Q: The target is methylated-DNA--protein-cysteine methyltransferase from Halobacteriales: MEPAGIYARAIDYLDRYVQVGLAGDRIIAVSFPETPANDAATDHPLLDRLEAYFEGEPVSFESETVALTMATDHRDVLETLRSVPYGEGITVEALTRMTPGLDPDAEADVRLVRSALAENPVPLVVPDHRVRDGPSGAPPGVEQKLRSIEGLA

The starting minibinder is: GLSPRVLIEALIVFAKVAQAAERAGVPDFYKLFDILAALVLGEIDSYEQLLEAARFARRVFRDDPSLVRQIERLIRLARRERRRARRGGPRN

Modelled complex:
Amino acid sequence: MEPAGIYARAIDYLDRYVQVGLAGDRIIAVSFPETPANDAATDHPLLDRLEAYFEGEPVSFESETVALTMATDHRDVLETLRSVPYGEGITVEALTRMTPGLDPDAEADVRLVRSALAENPVPLVVPDHRVRDGPSGAPPGVEQKLRSIEGLA
Amino acid sequence: GLSPRVLIEALIVFAKVAQAAERAGVPDFYKLFDILAALVLGEIDSYEQLLEAARFARRVFRDDPSLVRQIERLIRLARRERRRARRGGPRN
Repeated sequence: MEPAGIYARAIDYLDRYVQVGLAGDRIIAVSFPETPANDAATDHPLLDRLEAYFEGEPVSFESETVALTMATDHRDVLETLRSVPYGEGITVEALTRMTPGLDPDAEADVRLVRSALAENPVPLVVPDHRVRDGPSGAPPGVEQKLRSIEGLA
Repeated sequence: GLSPRVLIEALIVFAKVAQAAERAGVPDFYKLFDILAALVLGEIDSYEQLLEAARFARRVFRDDPSLVRQIERLIRLARRERRRARRGGPRN
């Protein structure tokens, strides 16, 4: 039986599953459904690292191979965000300033950053929860629990 | 194969439709995810395959005007690039 390319594992801390979509070895989606996809496999090294993260280990996902399938301007925001370390929080303003070619005083650029965060297809792995005043690709309850794990307000 | 412009746009559109399908809990999620993964892996590499996939996505999301507009833009781009790739015959 071939793996489906979708992997999921129950995470007691979340009262949900963590679910990941892979294309080969590239992560293309992360989600936190209440019920996993019907054919999701449960055995993958990434799931072990995700479990360790939810158990409180300071796991870094910066080196994971990710395919960000979004417009260049949104991708630039999320690639910049990948460098924000475990346990460190920033603001939308700071992320805008850090992203090449964007200006935090430009309303349109701030809106672009917030849009990229809301549309993040790989929350946690791309750590939108470390942006304290921004939206997330994760459900609000999950986002708050990720912040709690990392000691963020 | 697909032109780089078409491939990039297809990746963008199918990432959005797969995500929307997952969030909505629709049964078509697996098929839309398989299309996205196939695009990432280069396994969809003809305009005919892409157009068939895009028409399927359009049907799934027929009640979502924002996604339909994006899917239709992809379809028009793919058709235009397919014509360009064929290098039609002499001008009539």

A: Every structure and binding outcome here is a computed prediction, not a measurement.

Q: In the binder's first helix, what does tyrosine in place of Gln19 do?

A: It is predicted to weaken binding. Glutamine only grazes the target's Glu119, Asn120 and Pro121. The tyrosine variant cannot be placed reliably on the target, so contacts do not explain the loss.

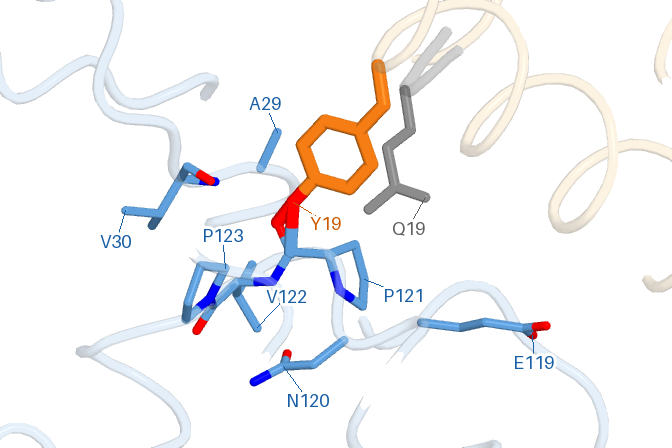
Tyrosine (orange) in place of Gln19 (gray), with target residues in blue, including Glu119, Asn120 and Pro121. Only one of the repeated predictions is pictured each time, with dashes for its possible hydrogen bonds; a bond that most other predictions lack is treated as absent in the text.

Q: And alanine in place of Ile12, on the same helix?

A: Predicted affinity decreases sharply. Isoleucine rests against Met70 and Ala71 in a target loop. Alanine leaves the binding arrangement uncertain, and is probably too short to supply that hydrophobic contact.

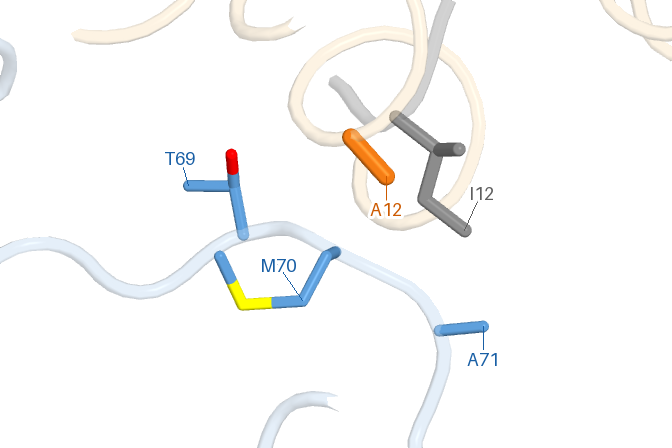
Alanine in place of Ile12, with the target's Thr69, Met70 and Ala71.

Q: In the second helix, what about tryptophan in place of Phe29?

A: This variant is expected to be a weaker binder. Phenylalanine lies against Ile6 on a target strand. The larger ring may fit poorly there, though no dependable model shows where it goes.

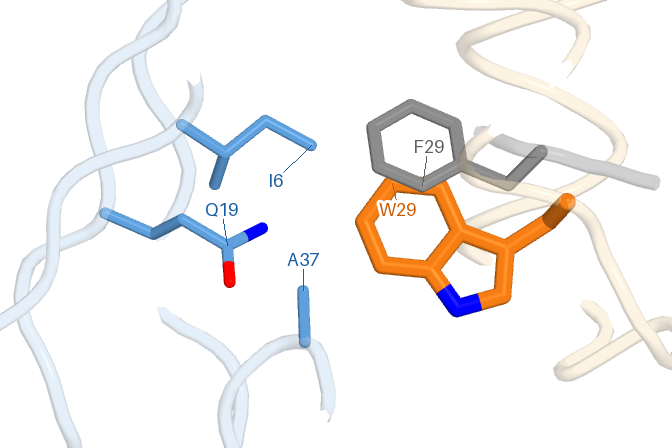
Tryptophan in place of Phe29, with the target's Ile6, Gln19 and Ala37.

Q: Next door, how does glutamate in place of Tyr30 fare?

A: The swap is predicted to destabilize the complex severely. Tyrosine contacts the target's Ile6, Ala37 and Asp39, and hydrogen-bonds to the backbone of Asn38, Asp39 and Ala40. Glutamate's position is uncertain, but it lacks the ring and could be repelled by Asp39.

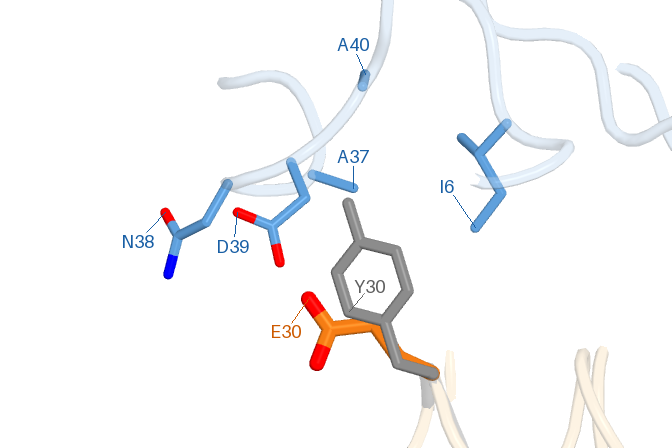
Glutamate in place of Tyr30, overlaid on the earlier pose, with the target's Ile6 and Ala37 through Ala40.

Q: What about phenylalanine in place of Tyr30?

A: It is predicted to be harmful. The variant has no trustworthy placement, but phenylalanine lacks tyrosine's hydroxyl, so losing the hydrogen bonds to the target loop is a plausible cause.

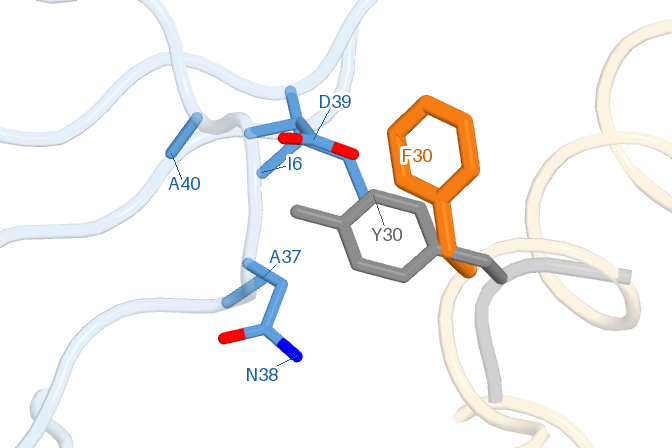
Phenylalanine in place of Tyr30, with the target's Ile6 and Ala37 through Ala40.

Q: What happens with lysine in place of Gln19?

A: Predicted affinity decreases, and the starting design remains the running best. Lysine might seem a natural partner for the target's Glu119, which glutamine brushes, but the model is too uncertain to support that pairing or explain the loss.

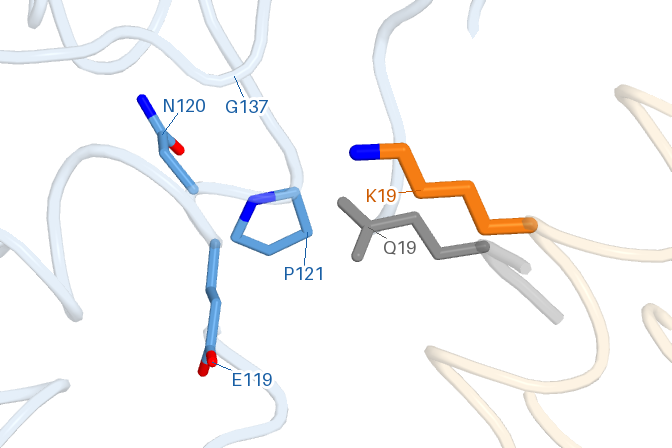
Lysine in place of Gln19, with the target's Glu119, Asn120 and Pro121.

Q: And arginine in place of Tyr30?

A: This is expected to be a much stronger binder, and it becomes the running best. Arginine keeps the contact with the target's Ile6 while giving up tyrosine's hydrogen bonds, and the binder's Phe29 gains contact with the target's Ala37. Positive charge near the target's Asp39 may help, consistent with glutamate's result, although no salt bridge appears at this step.

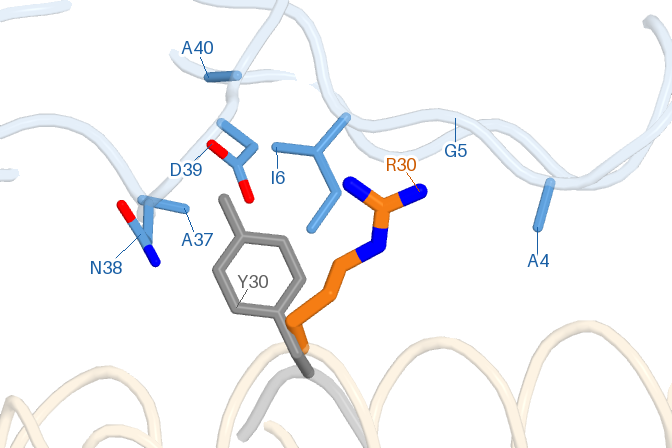
Arginine in place of Tyr30, with the target's Ile6, Ala37 and Asp39.

Q: Farther along the second helix, what does lysine in place of Leu41 do?

A: It is predicted to weaken binding greatly. Leucine sits against the target's Ala23, whereas lysine's contacts cannot be assigned with confidence. Repulsion from the target's nearby Arg26 is one possible cause.

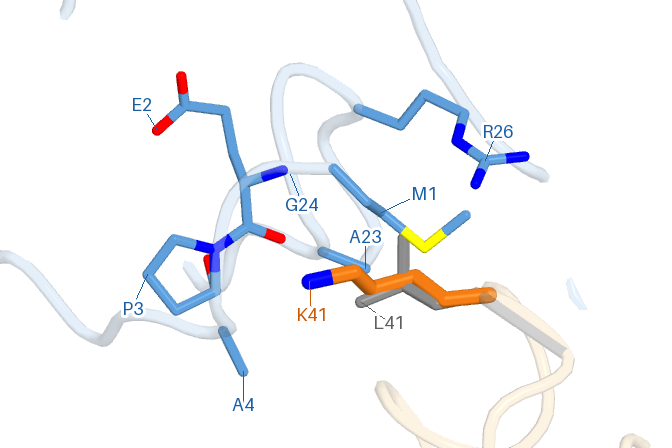
Lysine in place of Leu41, overlaid on the earlier pose, with the target's Met1, Ala23 and Arg26.

Q: How about threonine in place of Leu41?

A: Predicted affinity decreases steeply. Threonine still touches the target's Ala23, so the contacts alone do not account for this. A shorter, more polar side chain may cover that patch less well.

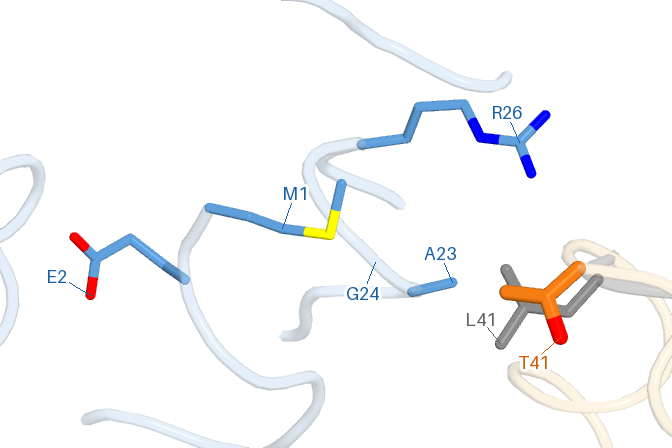
Threonine in place of Leu41, with the target's Met1, Ala23 and Arg26.

Q: On that same helix, what comes of serine in place of Phe33?

A: The swap is predicted to be very harmful. The ring spans the target's Gly5, Ile6, Gly21 and Ile28, a strand surface where glycines leave room for a bulky partner. Serine yields no reliable arrangement and presumably cannot fill that space.

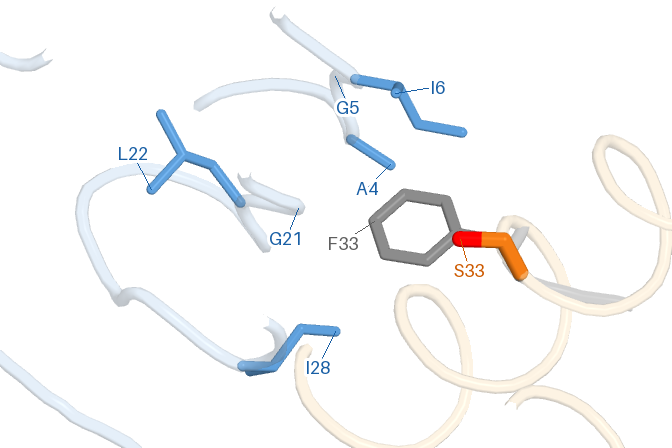
Serine in place of Phe33, overlaid on the earlier pose, with the target's Gly5, Ile6, Gly21 and Ile28.

Q: Back in the first helix, what about tryptophan in place of Ile12?

A: It is predicted to destabilize the complex. Tryptophan keeps isoleucine's contact with the target's Met70 but loses Ala71. Taken with the alanine result, this suggests that the site needs a particular size and shape.

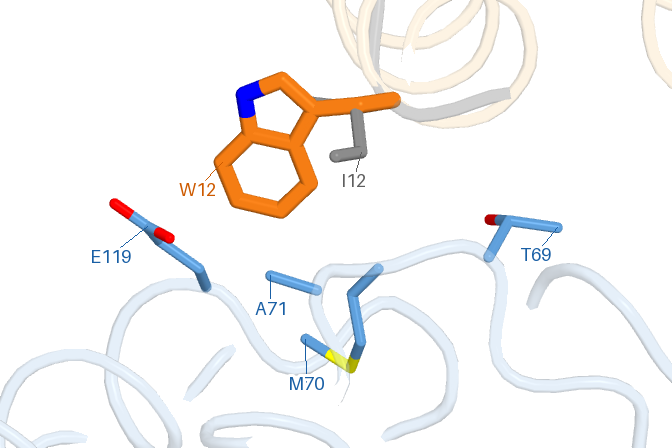
Tryptophan in place of Ile12, with the target's Met70 and Ala71.

Q: A turn away, what does glutamate in place of Ile8 do?

A: Predicted affinity increases, and the swap joins Arg30 in the running best. Isoleucine makes no consistent contact, while glutamate hydrogen-bonds to Thr72 and forms a salt bridge with Arg75, both on a target helix. The carboxylate apparently puts an idle position to use.

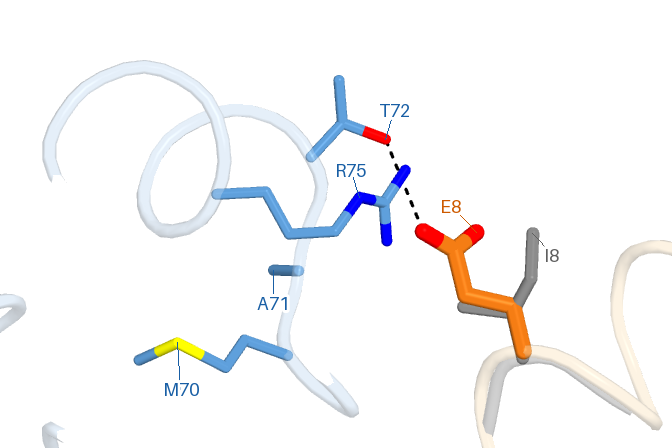
Glutamate in place of Ile8, with the target's Ala71, Thr72 and Arg75.

Q: And arginine in place of Ala15, also on the first helix?

A: This step is predicted to strengthen binding and is carried forward. Alanine hardly reaches the target's Thr69. Arginine lies along Thr69 and Pro121, hydrogen-bonds to the Thr69 backbone and forms a salt bridge with Glu119, so both length and charge seem useful. The binder's Glu8 also gains contact with the target's Ala71 and a hydrogen bond to the Thr72 backbone, while the binder's Phe33 loses the target's Gly5.

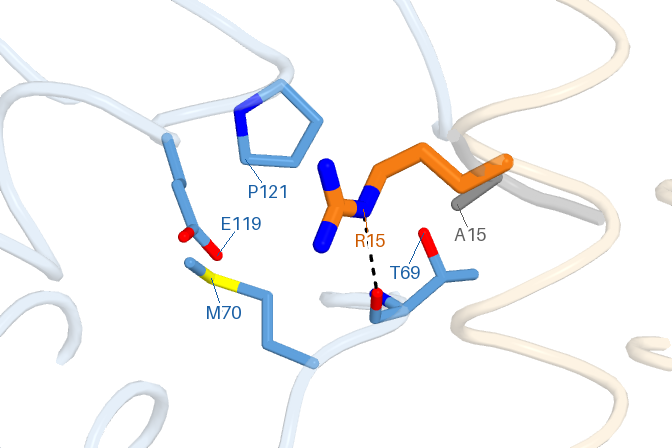
Arginine in place of Ala15, with the target's Thr69, Glu119 and Pro121.

Q: What happens with isoleucine in place of Arg15?

A: The variant is expected to be a far weaker binder. Of arginine's target partners, isoleucine retains only Pro121, suggesting that hydrophobic contact cannot replace the hydrogen bond and salt bridge. Elsewhere, the binder's Glu8 and Leu41 lose the target's Ala71 and Met1 respectively, though Phe33 regains its Gly5 contact.

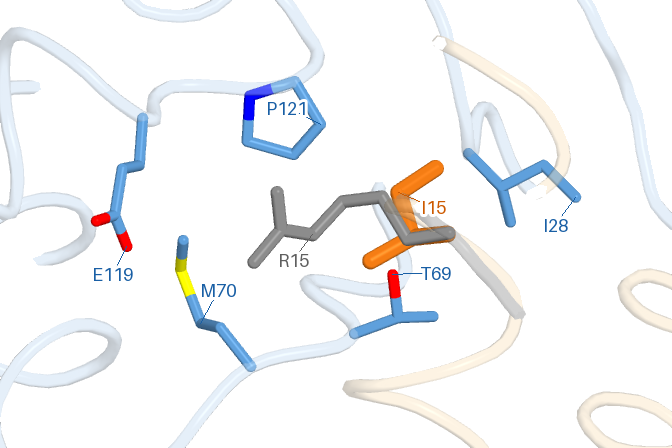
Isoleucine in place of Arg15, with the target's Thr69, Glu119 and Pro121.

Q: How does alanine in place of Arg30 fare?

A: Predicted affinity decreases. In the current running best, arginine both touches the target's Ile6 and forms a salt bridge with Asp39. Alanine merely skims Ile6, and the loss probably reflects its lack of reach and charge.

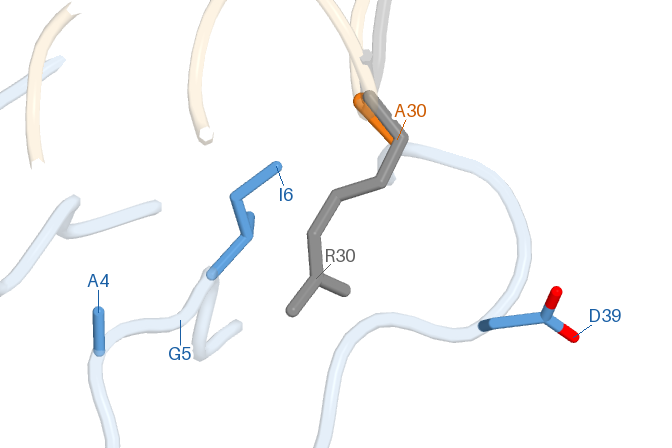
Alanine in place of Arg30, with the target's Ile6 and Asp39.

Q: And glutamate in place of Leu41?

A: It is predicted to be harmless but no real gain, so the running best keeps leucine. Glutamate holds on to the target's Ala23, loses Met1 and forms a salt bridge with Arg26, which also hydrogen-bonds to the backbone of the binder's Val40. The binder's Phe33 and Ala37 both lose the target's Ala4. These gains and losses may cancel.

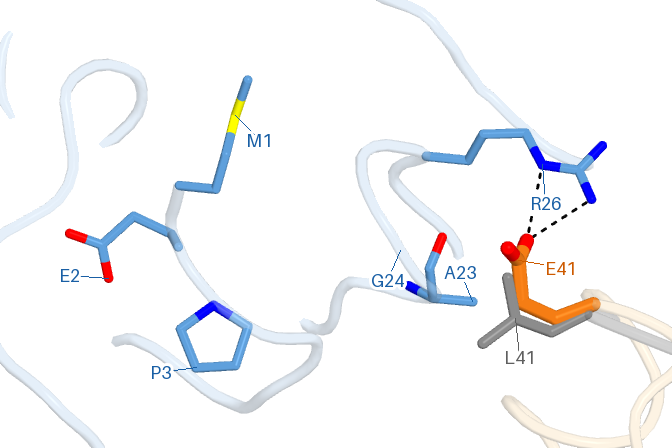
Glutamate in place of Leu41, with the target's Met1, Ala23 and Arg26.

Q: Which design is best overall?

A: The one combining Glu8, Arg15 and Arg30. Its interface is modelled with confidence, and it is expected to be a much stronger binder than the start. Its sequence is: GLSPRVLEEALIVFRKVAQAAERAGVPDFRKLFDILAALVLGEIDSYEQLLEAARFARRVFRDDPSLVRQIERLIRLARRERRRARRGGPRN

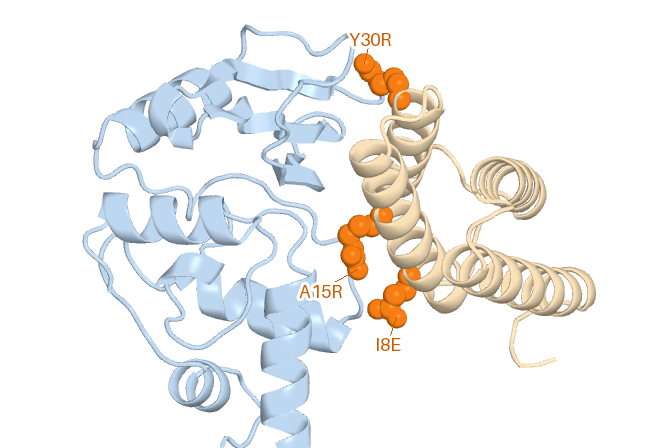
The whole final complex, with the target pale blue, the binder pale orange and side chains that differ from the start as orange spheres.

Q: What does this target want from a binder?

A: The predictions favor two helices with hydrophobic contacts flanked by complementary charges. On the first, a medium-sized Ile12 fits the target's Met70 and Ala71, while Leu11 meets Thr69. An acidic Glu8 pairs with the target's Arg75, and a long, basic Arg15 with Glu119. The binder's Glu22, never varied here, hydrogen-bonds to the target's Gln19 and Ser31.

On the second helix, the predictions favor phenylalanine at 29 and 33, over the target strands around Ile6 and Ile28, and arginine at 30 near the target's Asp39. The binder's Leu36, Ala37 and Val40 extend that hydrophobic face. Position 41 accepts either leucine or a glutamate that reaches the target's Arg26.

The predictions disfavor small side chains at binder positions 12 and 33, tryptophan at 12 or 29, isoleucine at 15, tyrosine or lysine at 19, and lysine or threonine at 41. At position 30, they argue against alanine, phenylalanine and especially glutamate.